Side-chain requirements for an antibody Fv against a Brucellaceae DUF982 protein

A surface that mixes charged and nonpolar groups poses a chemical problem: a binder must cover the nonpolar atoms without stripping water from charges that it cannot pair. The largely helical site examined here, on a DUF982 domain-containing protein from Brucellaceae, was of this kind, with leucines and tyrosines set among glutamates and arginines. All structures and outcomes below were computed rather than measured, and real binding may differ.

Target sequence: MNSAGLLRLEDSSMAWGKPVDVQLYGTGKYLIVTTTERAAESLLYEWPENSRGQEYQGALQACLADLEGLPNTARSSFIKAAKASCLTIRKSLQ

Starting Fv: VH: QVQLVQSGAEVKKPGSSVKVSCKASGGNFRDYIIHWVRQAPGQGLEWMGIIIIILDTAYYNQRFKGRVTITADESTSTAYMELSSLRSEDTAVYYCARPEKSFLEGGFKEVWGQGTLVTVSS VL: DIVMTQTPLSLSVTPGQPASISCRSSQSLLNIGGKTRLHWYLQKPGQSPQLLIYEVSNRASGVPDRFSGSGSGTDFTLKISRVEAEDVGVYYCMQFSVISSTFGQGTKLEIK

This is the structural model for those sequences.
């Protein structure tokens, strides 16, 4: 077993205990990311095209690994990708 | 602005393989996600799989697992779908498609290839 | 696998009259992060499919406002308030997750 027996959610939703609020849609417009699935969707379909370097790829790989039930760093990798893309992260209002 | 142009129609014998190409223009091919969908004559749409090109990673509909291989060549901006061990039931039009989002309106926009007819007959 | 079931499979409509197409999923389509990835496509005769409605109720670019979508959970509906001749074709619902997708069987719309 390549993980410490982490529980995998049956509904394909990988909930994060602490949300990540990223300014993806323009000034003051935040995407509130509470699941790995939503993070992966934002990386695949909403991410700036000129910001898809190594941190972006690492985040996407980590999110896909999490969705497959594998050991991963999905949340922290997503934060790194957002920072490398110069996207503002705020403290969650939830 | 983004276009997907597929290879021409093919006639194949049962038991052989077919490889359909999907050449992309516009945008950065490395950032593409390409879906493959087929449609048998008079039938509905059937999703076959996707490739996430920047990761060179494909995922498949389990119905086709073991017979379908989806790949991409960044140097030619071309995605490929190969279906092996062909049967007459595999006669269909095969489509590639790429999702696209409008950055100005927050909308969702897709681009589809023109389709490739593959006929499997003895 | 999630099965998408459309009703009716065929629909014949007098021009100017409304049309309604139902799509039912075998499992609840989750509202993940405020999004339900349920889409509607129109395939006109001899053409590739084109996106009509995304995420249940949002019209794709260039789609007339006589098309609307609604629903949640397992039950989704596409409505055309006034059918026009250009609306002829086959309508598909489709669910999409990050790495998988399933289409309904299609609903053929014809003009009476």
């Amino acid at each position: 077993m390549n993980s410490a027996g982490l529980l995998r959610l049956e509904d394909s939703s990988m909930a994060w205990g602490k949300p990540v609020d990223v300014q993806l849609y323009g000034t003051g417009k935040y995407l509130i990311v509470t699941t790995t699935e939503r993070a992966a969707e934002s990386l695949l379909y909403e991410w700036p095209e000129n910001s898809r370097g190594q941190e972006y790829q690492g985040a996407l790989q980590a999110c896909l690994a999490d969705l497959e039930g594998l050991p991963n760093t999905a949340r922290s990798s997503f934060i790194k990708a957002a920072k490398a893309s110069c996207l503002t992260i705020r403290k969650s209002l939830q | 602005q983004v276009q997907l142009v597929q290879s021409g129609a093919e006639v194949k014998k049962p038991g052989s393989s077919v490889k359909v190409s999907c050449k992309a223009s516009g945008g950065n091919f490395r950032d593409y996600i390409i879906h493959w969908v087929r449609q048998a004559p008079g039938q509905g749409l059937e999703w076959m799989g996707i490739i996430i090109i920047i990761l060179d990673t494909a995922y498949y509909n389990q119905r086709f697992k073991g017979r379908v291989t989806i790949t991409a060549d960044e140097s030619t901006s071309t995605a490929y779908m190969e279906l092996s061990s062909l049967r007459s039931e595999d006669t269909a039009v095969y489509y590639c498609a790429r999702p696209e989002k409008s950055f100005l309106e927050g909308g969702f926009k897709e681009v589809w290839g023109q389709g490739t007819l593959v006929t499997v007959s003895s | 696998d999630i099965v998408m079931t459309q009703t009716p499979l065929s629909l014949s409509v007098t021009p100017g009259q409304p049309a309604s197409i139902s799509c039912r999923s075998s499992q609840s389509l989750l509202n993940i992060g405020g999004k339900t990835r349920l889409h509607w496509y129109l395939q006109k005769p001899g053409q590739s499919p084109q996106l009509l409605i995304y995420e249940v109720s949002n019209r794709a670019s260039g789609v007339p406002d006589r098309f609307s979508g609604s629903g949640s959970g397992t039950d989704f509906t596409l409505k055309i308030s006034r059918v026009e001749a250009e609306d002829v074709g086959v309508y598909y619902c489709m669910q999409f997750s990050v790495i998988s997708s399933t289409f309904g069987q299609g609903t053929k719309l014809e003009i009476k």

Binder residues are marked HC (heavy chain) or LC (light chain), and unmarked residues belong to the target. Numbering is sequential along each chain and follows no antibody scheme. Each candidate was made from, and compared with, the best design at that point, called the reference.

The first candidate carried LC I32D in CDR-L1, where the isoleucine had rested against target E37. The replacement was predicted to help binding, and the candidate became the reference. In a shifted pose, the aspartate hydrogen-bonded to T35 and the backbone of R38. A small hydrogen-bond acceptor probably suited this polar spot better than a hydrocarbon side chain.

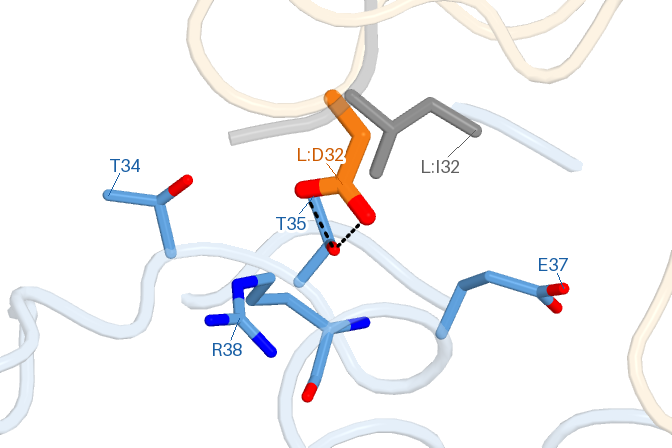
LC I32D near T34, T35, E37 and R38, with the old side chain in gray, the new one in orange and target residues in blue. These views use one predicted model apiece and draw its polar contacts as dashes; a bond that most other predictions lack is treated as absent in the text.

HC L55V in CDR-H2 was paired with LC V98D in CDR-L3. The leucine had contacted Q57, L60 and Q61, and the valine A40 and L67. Modeling suggested that the binder lost much of its affinity. It adopted a different pose, with HC V55 no longer reaching Q57 and LC D98 only grazing G69. A carboxylate plausibly fitted the nonpolar A40 and L67 patch poorly, although either replacement could have been responsible.

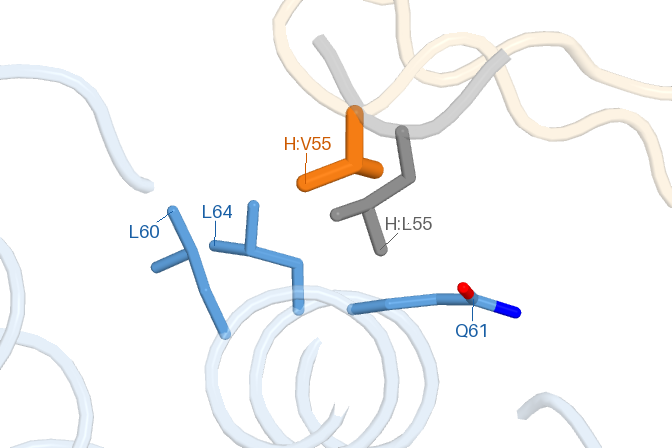
HC L55V near L60, Q61 and L64, with the old binder laid onto the new pose.

The next candidate combined HC I33D/I54V with LC D32I/F96H. HC I33 had touched L44 and Y45, HC I54 had touched Y56 and Q57, LC D32 had bonded to T35 and R38, and LC F96 had lain against Y45. Our model estimated that the set greatly diminished binding. LC H96 hydrogen-bonded to Y45, but HC D33 scarcely reached it, HC V54 lost Y56, and the LC D32 bonds disappeared. Poorer packing and lost hydrogen bonds may both have contributed.

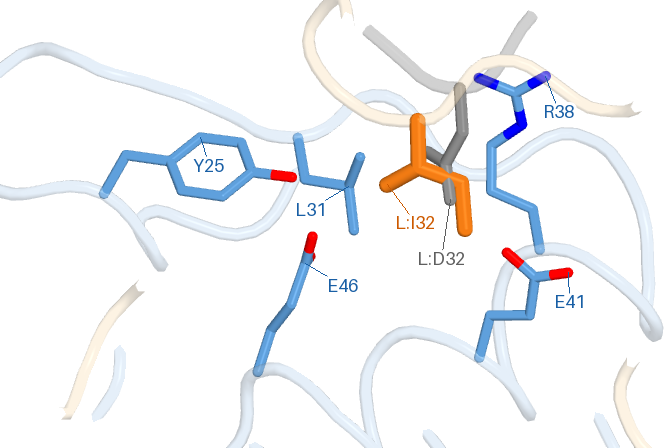
LC D32I with Y25, L31, R38, E41 and E46, the old binder superimposed on the new pose.

HC F103Y in CDR-H3 was tested with LC S97R in CDR-L3. The phenylalanine had contacted Y25 and E46, while the serine had only brushed E37. In predicted binding, the variant was improved, and both replacements were carried forward. As the pose shifted, LC R97 formed a salt bridge with E37 and a hydrogen bond to the L9 backbone, while HC Y103 retained contact with E46. The arginine's reach and charge offered the likelier explanation, but its effect was not isolated.

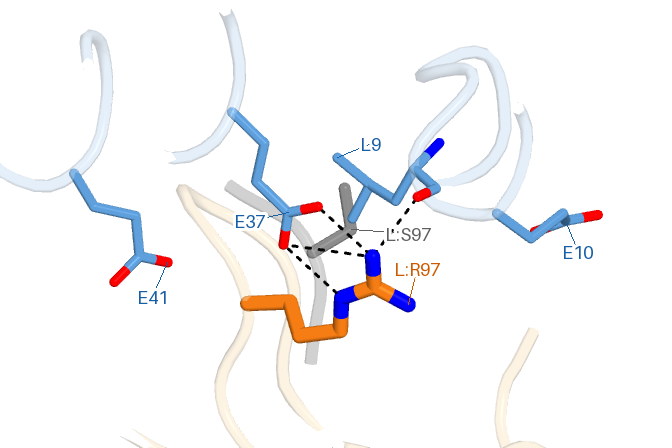
LC S97R beside L9, E10, E37 and E41.

HC I33V in CDR-H1 was combined with LC V98P. The isoleucine had covered L44 and Y45; the valine had touched L9, E37, E41 and L67, with backbone hydrogen bonds to E41 and Y45. Following these replacements, the binder was expected to bind about as tightly as the reference, which was kept. HC V33 held the same partners, and LC P98 met E37, A40, E41 and L67. Proline lacks a backbone NH, but a new bond from HC H35 to Y45 may have compensated.

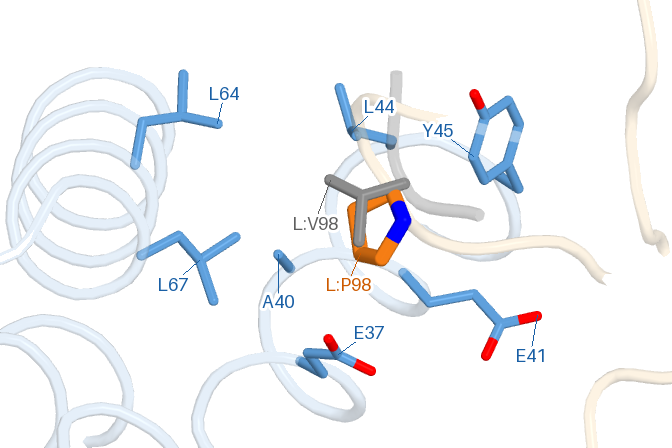
LC V98P among E37, A40, E41, L44, Y45, L64 and L67.

Another candidate carried HC L55H/Y103H and LC R37F/V98F. HC L55 had contacted Q57, L60 and Q61, and HC Y103 had touched E46. LC R37, in CDR-L1, had paired with E41 and E46, while LC V98 had bonded to E41 and Y45. The combination was predicted to hurt binding severely. HC H55 gained hydrogen bonds but lost L60, HC H103 made no stable contact, LC F37 could not form salt bridges, and LC F98 lost L67. Uncovering the target leucines was one possible cause.

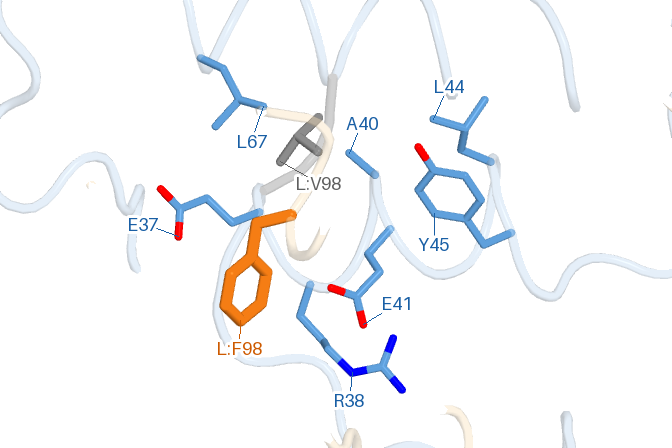
LC V98F among E37, R38, A40, E41, L44, Y45 and L67.

HC E100L and LC R97H replaced a CDR-H3 glutamate that had grazed Y45 and the arginine that had engaged L9 and E37. Modeling suggested that the binder retained its affinity, and the reference stood. HC L100 remained peripheral, and LC H97 lay against L9 and E37 without a salt bridge. Filling this space may therefore have mattered as much as charge.

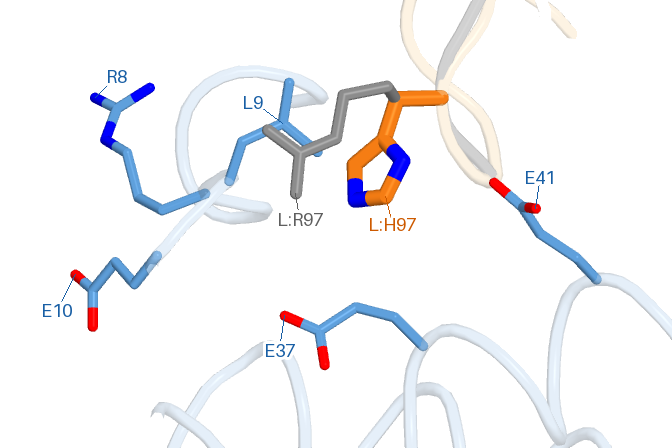
LC R97H beside R8, L9, E10, E37 and E41.

HC I33V was then examined alone, shortening the side chain that had covered L44 and Y45. Our model estimated that it did not appreciably change binding, and it was not adopted. The valine touched both residues only lightly, implying that the extra methyl group of isoleucine contributed little.

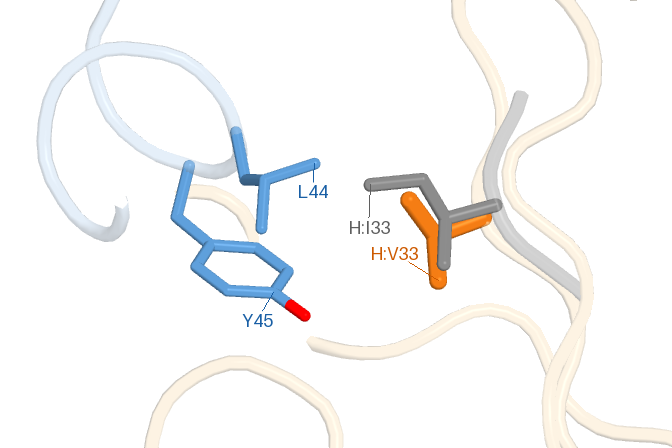
HC I33V next to L44 and Y45.

LC R37N removed an arginine that had bridged to E41 and E46 and leaned on Y45. In terms of computed binding, the variant was essentially unchanged, and the reference was kept. The asparagine hydrogen-bonded to E41, and LC D32 regained its bond to T35. The salt bridges apparently offered little net advantage over neutral hydrogen bonds, perhaps because charges are costly to desolvate.

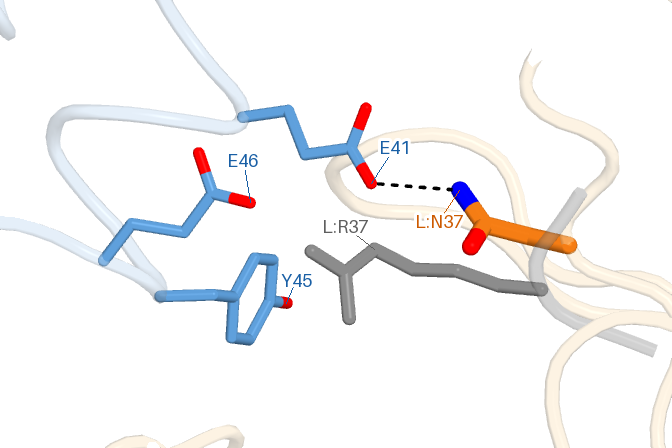
LC R37N facing E41, Y45 and E46.

HC D31N/I33V/I53V was combined with LC V98P. HC D31, in CDR-H1, had made a backbone hydrogen bond to R52 but sat near the like charge of E49. HC I33 had covered L44 and Y45, HC I53 had lacked a stable contact, and LC V98 had engaged L9, E37, E41, Y45 and L67. Following these replacements, the binder was expected to bind more tightly, and it became the reference.

HC N31 kept the R52 bond, HC V33 kept its partners, HC V53 stayed free, and LC P98 rested on E37, A40 and L67. In the shifted pose, HC R98 formed a salt bridge with E49. Because HC I33V with LC V98P had been neutral, relief of repulsion at E49 was a plausible but unproven cause.

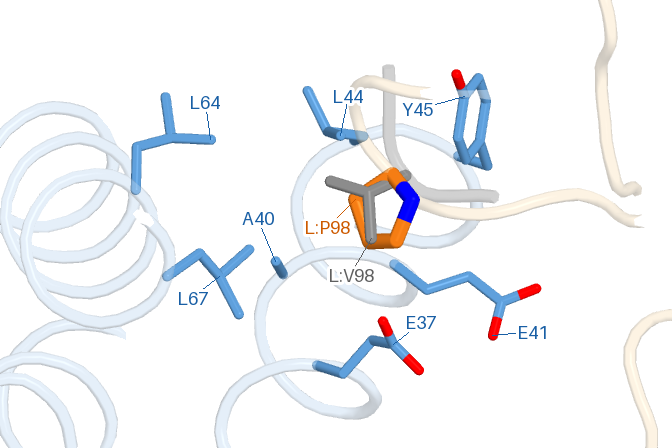
LC V98P with E37, A40, E41, L44, Y45, L64 and L67.

HC Y103D and LC R37M replaced a tyrosine that now touched Y25 and an arginine that now paired with E37 and E41. The pair was predicted to make little difference to binding and was not retained. HC D103 had no lasting contact and LC M37 only skimmed E41, while HC L104 took up Y25. Neither original side chain appeared essential.

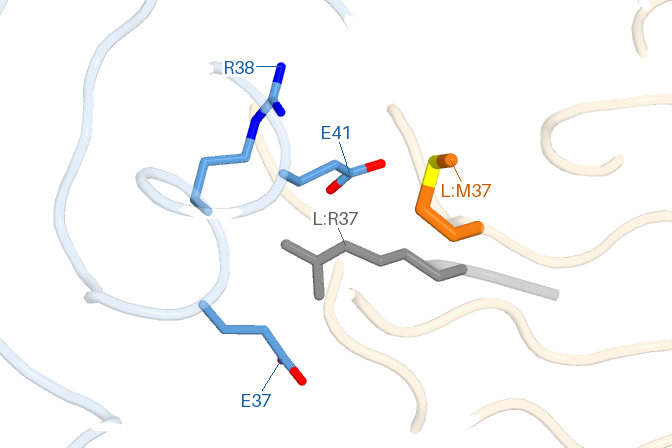
LC R37M near E37, R38 and E41.

LC N31D altered a CDR-L1 asparagine that had made no consistent contact. Modeling suggested that affinity stayed about level, leaving the reference in place. The aspartate lay near the like charge of E41, and LC R97 lost a hydrogen bond to S12. The contacts did not explain why these changes were tolerated.

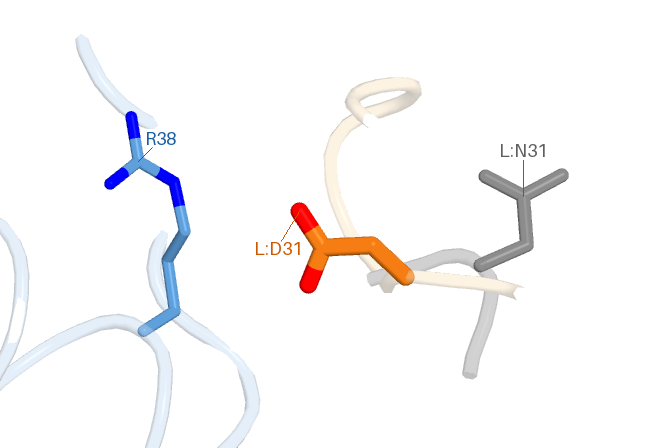
LC N31D shown with R38.

LC R97K exchanged the arginine that had bonded to S12 and the L9 backbone and paired with E37. Our model estimated that binding was little changed, so the arginine stayed. Lysine preserved the salt bridge but neither hydrogen bond, suggesting that those bonds were dispensable.

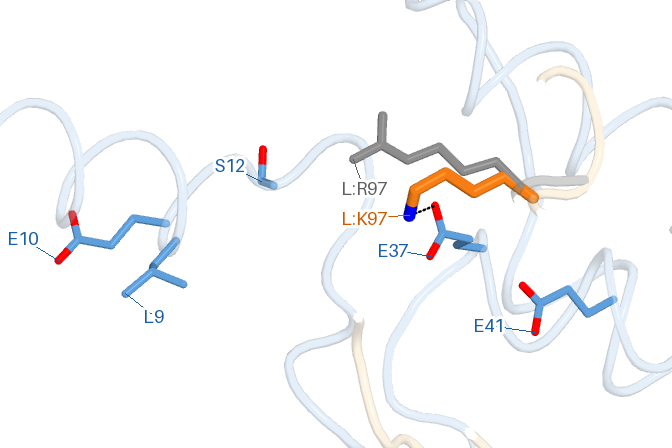
LC R97K beside L9, E10, S12, E37 and E41.

HC K101S removed a CDR-H3 lysine that had paired with E41 and E46, bonded backbone to backbone with Y45, and lain near the positive R38. In modeled binding, the variant was about equal to the reference, which was kept. The serine bonded to the Y45 backbone, while LC K35 and LC R37 picked up E46. These neighbors probably made up for the missing charge.

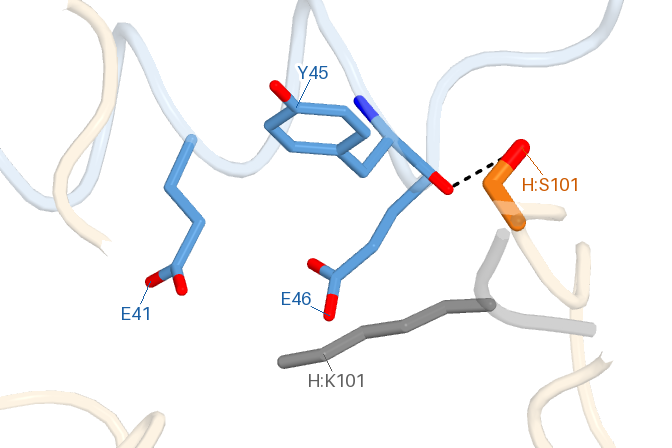
HC K101S facing E41, Y45 and E46.

HC I54V/L55Y/R98K was tested with LC L30F. HC I54 and HC L55 had together covered Y56, Q57, L60 and Q61, HC R98 had paired with E49, and LC L30 had lacked a stable partner. Following these replacements, the binder was expected to bind less tightly. HC V54 lost Y56, HC Y55 moved to Q61 and L64, and HC K98 left E49. New packing by LC F30 against E37, R38 and E41 apparently did not offset those losses.

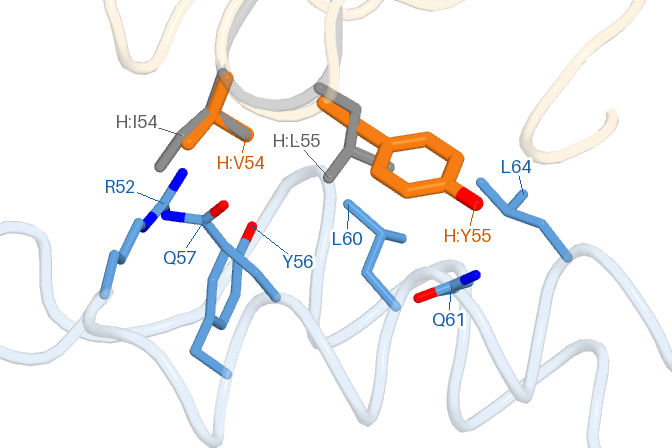
HC I54V/L55Y with R52, Y56, Q57, L60, Q61 and L64.

A further candidate carried HC I52K/K101I and LC R37W/I99F. HC I52, in CDR-H2, had rested on L44 and L64, HC K101 and LC R37 had between them paired with E37, E41 and E46, and LC I99 had grazed L64. The set was predicted to hurt binding greatly. No reliable pose emerged, so contacts could not explain the result. Placing a charge against leucines while removing both cations from the glutamate cluster was a possible cause.

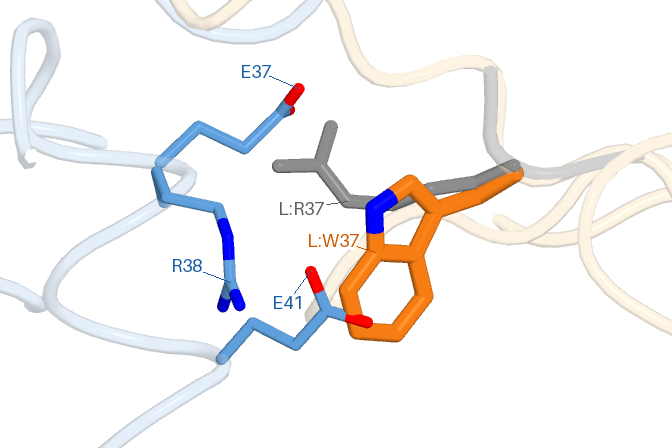
LC R37W near E37, R38 and E41, with the variant laid onto the earlier design's pose.

HC Y103H was paired with LC D32T. The tyrosine had touched Y25, and the aspartate had bonded to T34 and T35 and contacted R38. Modeling suggested that the binder retained its affinity, and the reference was unchanged. HC H103 made no stable contact, while LC T32 bonded to T34 through its backbone. A small polar residue seemed sufficient there, even without a charge.

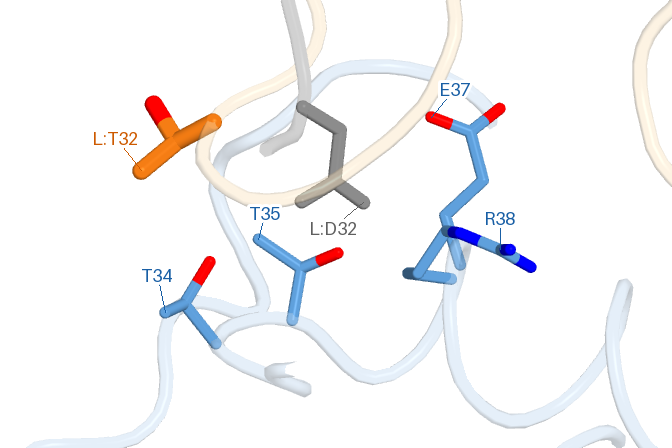
LC D32T near T34, T35, E37 and R38.

HC N31D and LC P98V restored two starting residues. The asparagine had engaged R52, and the proline E37, A40 and L67. Our model estimated that the reversion diminished binding. HC D31 again approached E49, and LC V98 bonded to Y45 but lacked the L67 contact. Renewed repulsion fitted the earlier results, although a contribution from the proline could not be excluded.

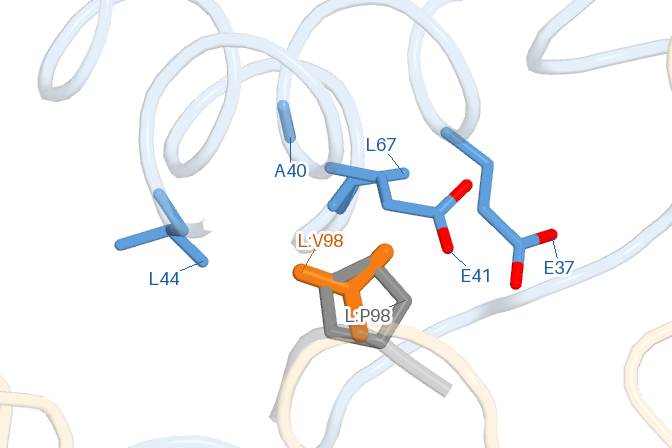
LC P98V among E37, A40, E41, L44 and L67.

The best design overall carried HC D31N/I33V/I53V/F103Y and LC I32D/S97R/V98P. Its interface was modeled with confidence, and its predicted binding was far better than that of the starting Fv.

Final Fv: VH: QVQLVQSGAEVKKPGSSVKVSCKASGGNFRNYVIHWVRQAPGQGLEWMGIIIVILDTAYYNQRFKGRVTITADESTSTAYMELSSLRSEDTAVYYCARPEKSYLEGGFKEVWGQGTLVTVSS VL: DIVMTQTPLSLSVTPGQPASISCRSSQSLLNDGGKTRLHWYLQKPGQSPQLLIYEVSNRASGVPDRFSGSGSGTDFTLKISRVEAEDVGVYYCMQFRPISSTFGQGTKLEIK

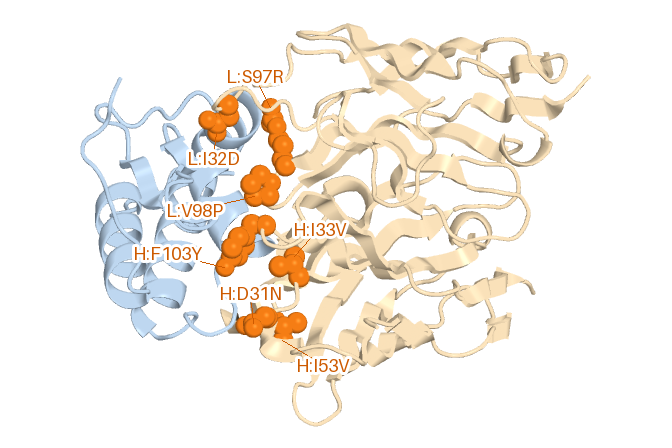
The final complex, with the target in pale blue, the binder in pale orange and side chains that differ from the start as orange spheres.

Taken together, the predictions favored a nonpolar center with polar edges. HC V33, HC I52, HC P99 and LC F96 covered the patch around L44 and Y45, with HC H35 bonding to Y45. HC I54 and HC L55 lay along the helix from Y56 to Q61, and HC Y59 bonded to E68. LC 98 was best served by a compact nonpolar residue against A40 and L67. At the edges, the predictions favored a small polar residue at LC 32 near T34 and T35, neutral asparagine at HC 31 with HC R98 pairing with E49, and arginine, lysine or histidine at LC 97 to reach E37. HC 101, HC 103 and LC 37 each tolerated some changes that removed their contacts.

The predictions disfavored acids at HC 33 or LC 98, lysine at HC 52, an acid at HC 31 beside E49, shortening HC I54, exchanging HC L55, and bulky aromatics at LC 37 or LC 98. Each of these was tested only alongside other replacements, so the individual cautions remained inferences.